# Varying a minibinder against a Micromonospora protein

The target was the mycothiol-dependent maleylpyruvate isomerase metal-binding domain-containing protein from Micromonospora.

Target sequence, possibly a single domain of the protein: MACVACYRRSYLDGVAAVAEVCAGYQPADWARTGPCAPWSSLDVLRHLHATAQESVTGHREILRSGPKELMTSAELAAFNARSLVLLPVVAPPVALRSFKAAATRYLRVASAIPDLPSYTFRGRTWDARCSIGVLAVEWHLHAWDLATTVGRAYHPREPALLADAFRGGMAYLDPPAADDWPGLLRAAGRTLRVTHPV

Starting binder sequence: MLSDKERDKKRKEHFKKLDKLVAEANKQVKAKGLPPISADDVINDPEYVLKHSKLDPKLAKKMFKLARKMFRDLT

Structure prediction before any mutation:
């Protein structure tokens, strides 16, 4: 299992990647759908904010009440859809600032006690270090989703580290068969969205 | 190594004590016109608490001793 410093670096790279991809968006791009259809790109960004905020709230609950049972992938999809319906719709700059603020807060609080038992699934327990890694994977995957929607390639700097984080904490999914970015995308249910080849 | 049931009992006991200490601390903080601190800050960000709350040193030491014990018992 990779150290917390490695997962922290990748987590921050993912936040920066989301922001950098969003900076290239034109106003009309926010309504487009991509790999997360039927979600628009704005919905993907709002989902990023909700996920980061739910992680902050979850850490507080875990401190007081102990580890939480992970949802199955079907339960998580339904939960994410409900969270998005309930989340107020805001302009893209507001959603991006909110995501960055919540993601930064989560990293700070989780890094303070990385060995805290945080999640359980089928008798296994994962700590806050693993959760930082899982969220790093999420940030890079959604950076790819946003980039792909506008026909832009995206490759994270450390795909092998993200594969390690995936195996270490995404127990509700089958693990990647390979330690590269295409392997991670396949394990996460993504099909590459190909622009017309030149 | 504590069982899950023993860990849960210790967690509840520790937070009951910590919440009382934080409430006492926030009386001092409010009296000085400073923003309140949270139990989460004491556990996760002790340097922030020390730097920005101007607490009585004896109370601060008591809170951080409890936080270190909580870290041991919860991990």
């Amino acid at each position: 299992m990779a150290c917390v410093a490695c997962y922290r670096r990748s987590y921050l790279d993912g936040v920066a990647a989301v922001a950098e991809v969003c900076a290239g968006y034109q106003p009309a791009d926010w309504a487009r759908t991509g790999p997360c259809a039927p979600w628009s790109s704005l919905d993907v960004l709002r989902h990023l904010h909700a996920t980061a905020q739910e992680s902050v709230t979850g850490h507080r609950e875990i401190l007081r009440s102990g580890p939480k049972e992970l949802m199955t992938s079907a339960e998580l999809a339904a939960f994410n859809a409900r969270s998005l319906v309930l989340l107020p719709v805001v302009a893209p700059p507001v959603a991006l600032r909110s995501f960055k603020a919540a993601a930064t807060r989560y990293l700070r609080v989780a890094s303070a006690i990385p060995d805290l038992p945080s999640y359980t699934f089928r008798g296994r327990t994962w700590d806050a270090r693993c959760s930082i890694g899982v969220l790093a994977v999420e940030w890079h995957l959604h950076a790819w989703d946003l980039a792909t929607t506008v026909g832009r390639a995206y490759h994270p700097r450390e795909p092998a580290l993200l594969a390690d984080a995936f195996r270490g904490g995404m127990a509700y999914l089958d693990p990647p068969a390979a330690d590269d970015w295409p392997g991670l995308l396949r394990a996460a249910g993504r099909t590459l969205r190909v622009t017309h080849p030149v | 190594m504590l069982s899950d049931k023993e860990r849960d009992k210790k967690r509840k006991e520790h937070f009951k004590k910590l919440d009382k200490l934080v409430a006492e601390a926030n009386k001092q903080v409010k009296a000085k016109g400073l923003p309140p601190i949270s139990a989460d800050d004491v556990i996760n960000d002790p340097e922030y608490v020390l730097k920005h709350s101007k607490l009585d040193p004896k109370l601060a030491k008591k809170m951080f001793k409890l936080a270190r014990k909580m870290f041991r018992d919860l991990t």

The structures and binding effects described here were predicted by a model rather than measured, so experiments might show something different.

## 1. D40T

Our calculations indicated that D40T disfavored complex formation relative to the starting design, which was the incumbent, or best design so far. D40, on the binder's second helix, had rested against target R60 and formed a salt bridge with it. Threonine is uncharged and cannot pair with arginine in that way, which probably accounted for the loss. The model could not place this candidate reliably on the target, so its new contacts were unknown, and the mutation was dropped.

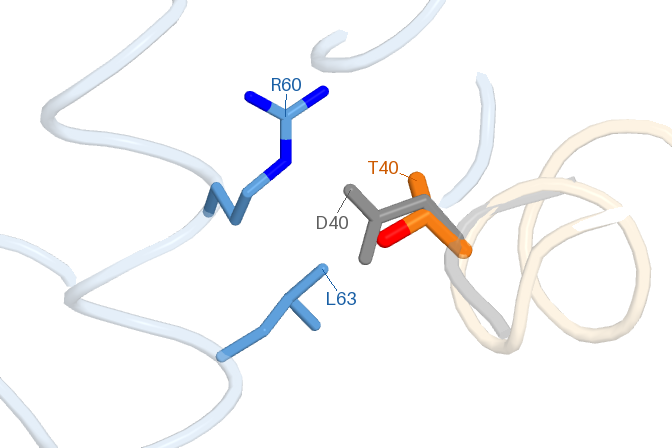
D40T near target R60 and L63, overlaid on the earlier design's pose, with the old side chain in gray, the new one in orange and target residues in blue. Dashes in these pictures mark polar contacts in a single prediction; the description keeps to bonds found in a majority of the models.

## 2. R11W

When R11W was modeled, the complex with the target was destabilized. From the binder's first helix, R11 had donated a hydrogen bond to the backbone of target L63 while lying along target R64 and S65. Arginine carries its hydrogen-bond donors at the end of a long, flexible chain, and a rigid indole may have been unable to reach the same spot. No dependable binding geometry emerged to test that idea, and R11 stayed.

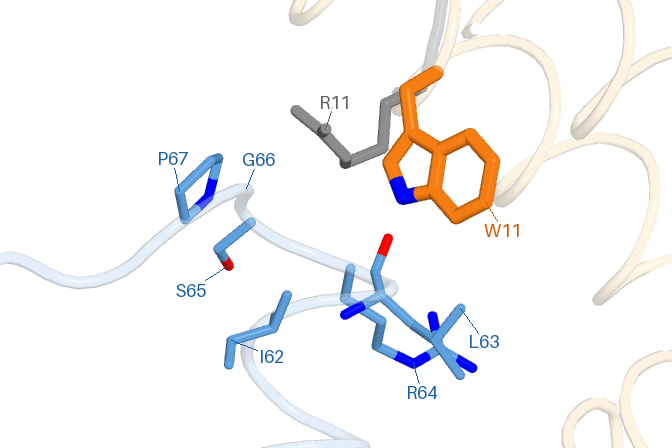
R11W superimposed on the earlier pose, beside the target segment from I62 to P67.

## 3. D19W

On this prediction, D19W would make binding weaker than the incumbent's. D19, also on the binder's first helix, had formed a salt bridge with target R64. Tryptophan can stack against arginine, but the model found no convincing arrangement for this candidate. A large ring was apparently a poor exchange for a complementary charge, and the aspartate was retained.

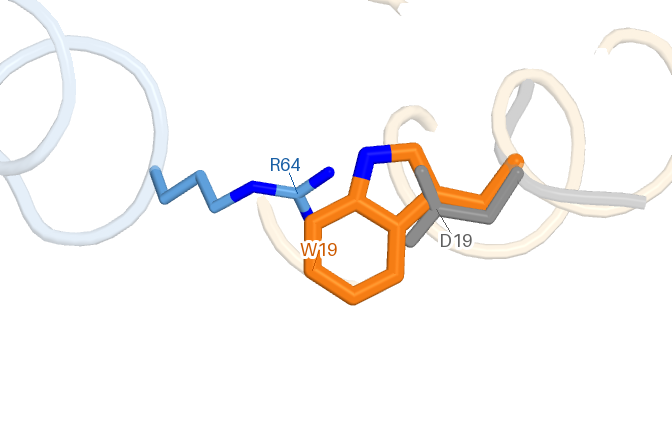
D19W and target R64, with the variant laid over the earlier pose.

## 4. D45N

Scoring D45N suggested poorer binding to the target. D45 sat in the loop after the binder's second helix, where it paired with target R108. Asparagine is nearly the same size as aspartate but neutral, so the result pointed to the charge itself as the useful feature. The candidate's own contacts could not be established, and it was set aside.

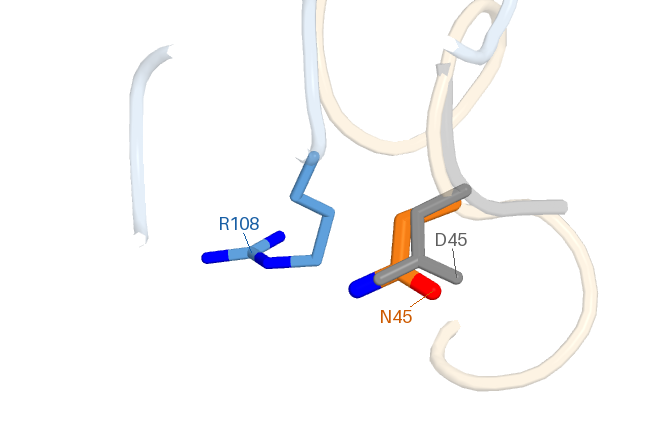
D45N next to target R108, shown on the earlier design's pose.

## 5. R11M

The R11M variant was predicted to engage the target less strongly than the incumbent did. Methionine is long and flexible, but its side chain cannot donate the hydrogen bond that binder R11 had made to the backbone of target L63. Although its placement was uncertain, the result suggested that a slender, adaptable chain was not enough here. The starting design remained the incumbent.

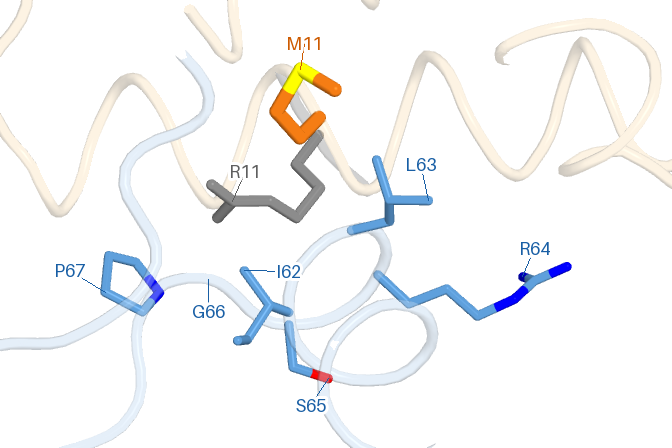
R11M overlaid on the earlier pose, near target L63, R64, S65 and their neighbors.

## 6. R11T/F71H

Our calculations indicated that R11T/F71H disfavored complex formation. Threonine was probably too short to reproduce the reach of binder R11 toward the target backbone. On the binder's fourth helix, F71 had made a hydrophobic contact with target I113, for which the smaller, more polar histidine would be a less natural partner. With both mutations made together and no trustworthy structure of the complex, the loss could not be assigned to either. Neither was kept.

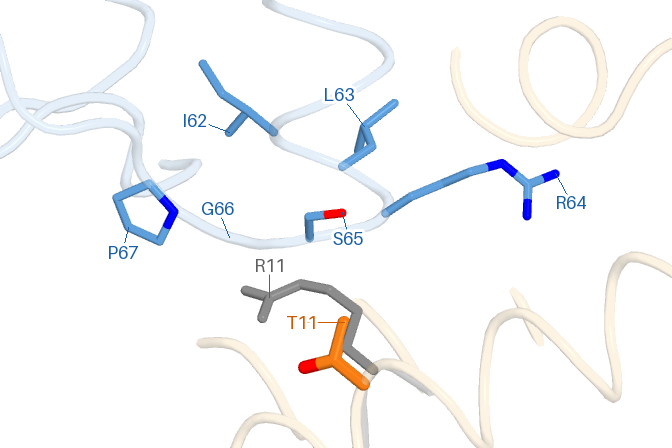
The R11T mutation on the earlier pose, alongside target residues I62 through P67.

## 7. D19Q/N44R

When D19Q/N44R was modeled, the complex was destabilized. D19Q removed the charge that had paired with target R64. N44R, on the binder's second helix, put a long cation where asparagine had touched target V109, in a neighborhood that included target R60 and R105. Lost attraction, added repulsion or both could have been responsible, and the model gave no settled geometry to help separate them. The incumbent was unchanged.

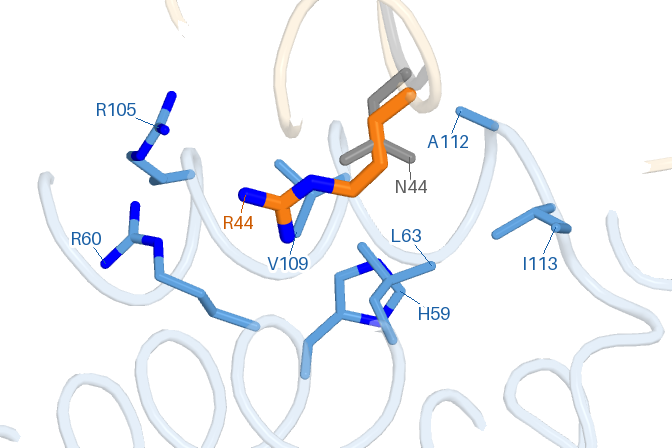
N44R superimposed on the earlier pose, among target residues including H59, R60, L63, R105 and V109.

## 8. D40E/T75W

On this prediction, D40E/T75W would make binding stronger. Glutamate kept the negative charge at binder position 40 and added a methylene of reach. It still lay against target R60, but now also touched target L63, and its salt bridge moved from target R60 to R64. At the binder's C-terminus, T75 had contacted target I113 and D115, whereas W75 spread across target L63, I113 and L116, a hydrophobic patch well suited to a broad ring.

Elsewhere, binder R11 lost its hydrogen bond to the backbone of target L63, a cost that the new contacts seemed to outweigh. Neither mutation was tested alone on the starting design, so the gain belonged to the pair. This candidate became the incumbent.

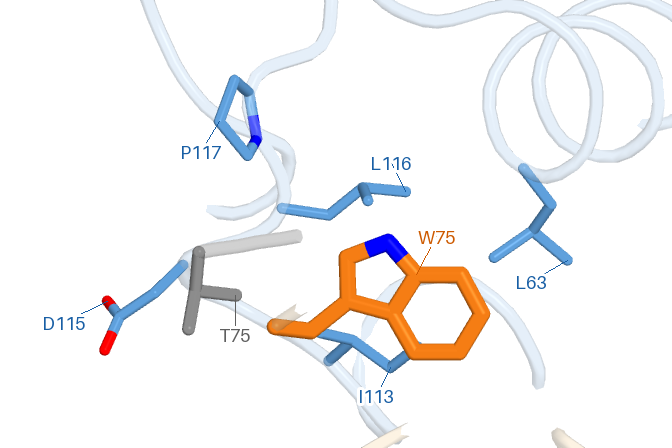
T75W with target L63, I113, D115, L116 and P117.

## 9. E40Y

Scoring E40Y suggested much poorer binding than that of the new incumbent. Tyrosine gave up the charge with which binder E40 had bridged to target R64, and it brought a bulky ring to a position beside target R60 and L63. Crowding may have added to the loss of charge, though the candidate could not be positioned well enough to tell. E40 was retained.

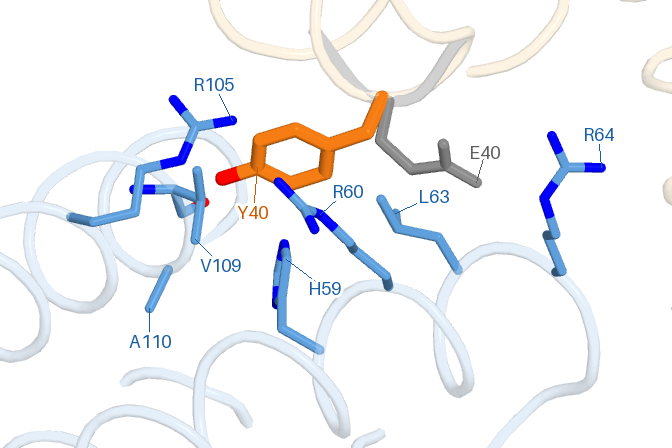
E40Y laid over the earlier pose, with nearby target residues including R60, L63 and R64.

## 10. E40Q

The E40Q variant was predicted to engage the target far less strongly than the incumbent did. Glutamine preserves the length and approximate shape of glutamate, so bulk was an unlikely explanation this time. Its contacts were unresolved, but such a large effect from so conservative a mutation implicated the salt bridge to target R64. The candidate was discarded.

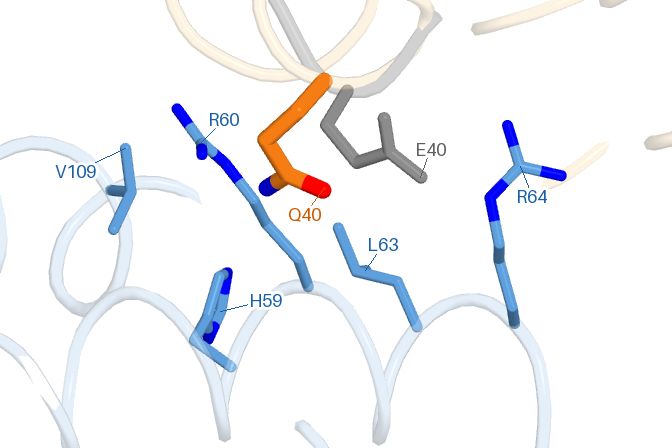
E40Q on the earlier pose, near target H59, R60, L63, R64 and V109.

## 11. E40G

Our calculations indicated that E40G strongly disfavored complex formation. Glycine left no side chain to meet target R60, L63 or R64, and it also tends to loosen helices. Again the model settled on no reliable complex. Tyrosine, glutamine and glycine differ widely in size but all lack a negative charge, which was the simplest shared explanation for their results. E40 stayed in place.

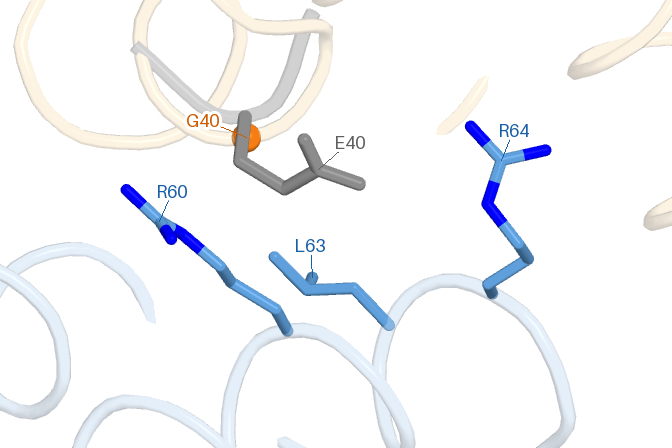
E40G with target R60, L63 and R64.

## 12. I43V

When I43V was modeled, the complex was greatly stabilized. In the incumbent, I43 on the binder's second helix only grazed target I113, and the valine that replaced it made no consistent contact with the target. The contacts therefore did not explain the gain. Removing a methyl group may have let the helix settle more comfortably, but that was conjecture. I43V joined D40E/T75W in the incumbent.

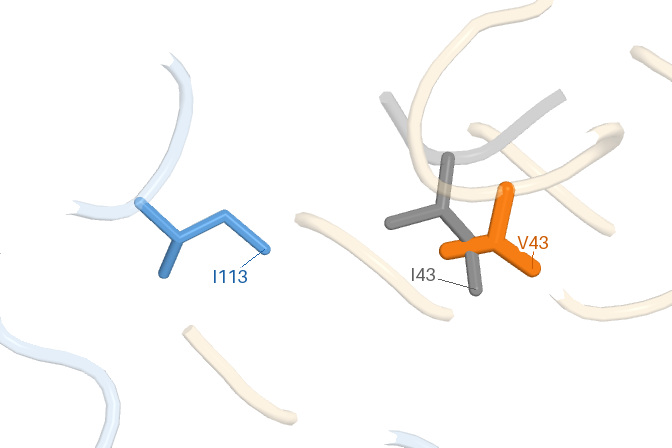
I43V and target I113.

## 13. W75N

On this prediction, W75N would make binding much weaker. Binder W75 had covered target L63, I113 and L116, while the small, polar asparagine merely brushed target A112 and I113. Leaving that hydrophobic patch uncovered was the likely cause. This single mutation showed that the terminal residue mattered in the modeled complex, and W75 was kept.

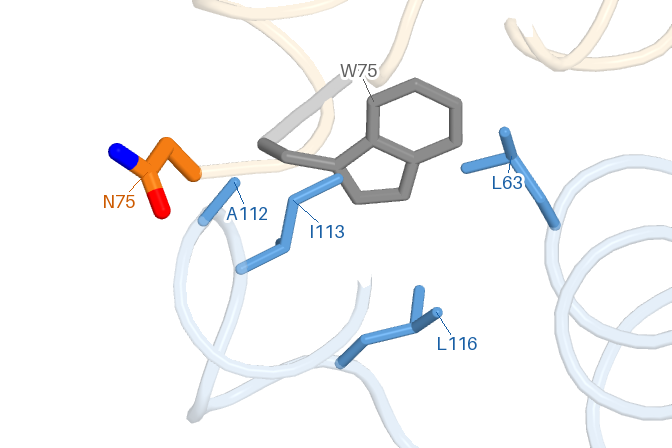
W75N beside target L63, A112, I113 and L116.

## 14. N44L

Scoring N44L suggested better binding to the target. Binder N44 had formed hydrogen bonds with target H59 and the backbone of target V109, while touching target L63 and V109. Leucine gave up those bonds and nestled against target H59, R60, L63 and V109. Its binder neighbor V43 also gained a contact with target L63.

A polar group must shed water to enter an interface, so its hydrogen bonds can bring little net benefit. On this partly hydrophobic surface, nonpolar packing was apparently worth more. N44L was carried forward.

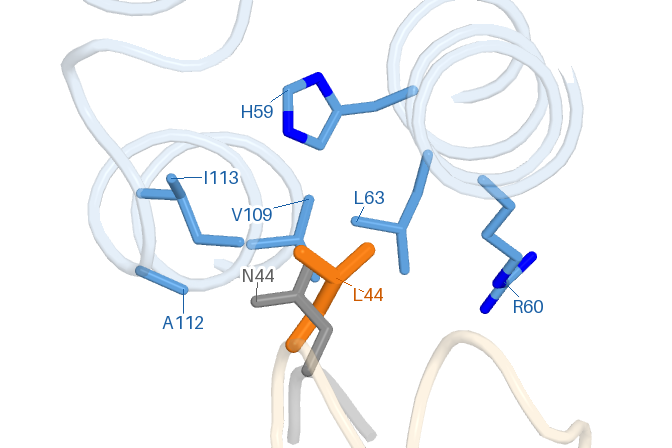
N44L among target H59, R60, L63, V109, A112 and I113.

## 15. S38Y

The S38Y variant was predicted to engage the target more strongly than the incumbent did. S38, in the loop before the binder's second helix, had scarcely reached target R60, whereas tyrosine lay against it. An aromatic ring offers a broad surface to an arginine side chain, which plausibly explained the improvement. The mutation was kept.

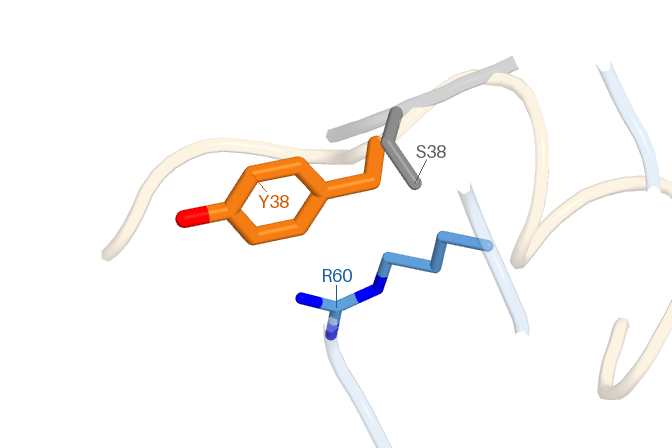
S38Y and target R60.

## The resulting design and what the target favored

The best design overall carried S38Y/D40E/I43V/N44L/T75W. It was predicted to bind far better than the starting design, and its interface was modeled with confidence.

Final binder sequence: MLSDKERDKKRKEHFKKLDKLVAEANKQVKAKGLPPIYAEDVVLDPEYVLKHSKLDPKLAKKMFKLARKMFRDLW

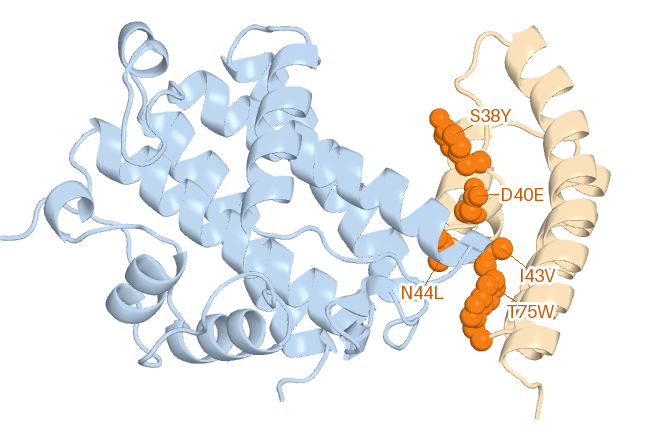
The whole final complex, with the target in pale blue, the binder in pale orange and the side chains that differ from the start as orange spheres.

The predictions favored acidic side chains facing the target's arginines. Binder D19 and E40 paired with target R64, and binder D45 with target R105 and R108. Binder D41 also bridged to target R60 and R105, and binder E47 to target R108, although neither position was varied. Tyrosines complemented these charges, with binder Y38 against target R60 and the untested binder Y48 against target R105.

They also favored nonpolar cover for target L63, V109, A112, I113 and L116. Binder F15, V43, L44, F71 and W75 supplied it, with the most direct evidence for leucine at position 44 and a large aromatic at 75. At binder position 43, valine was preferred to isoleucine for reasons that remained unclear. At binder position 11, arginine outperformed the replacements tried, and in the final model it hydrogen-bonded to the backbone of target R64.

On these predictions, the changes to avoid in the binder were neutralizing positions 19, 40 or 45, exchanging R11 for a hydrophobic residue, and leaving a small polar side chain at 44 or 75 where a nonpolar one could cover the target.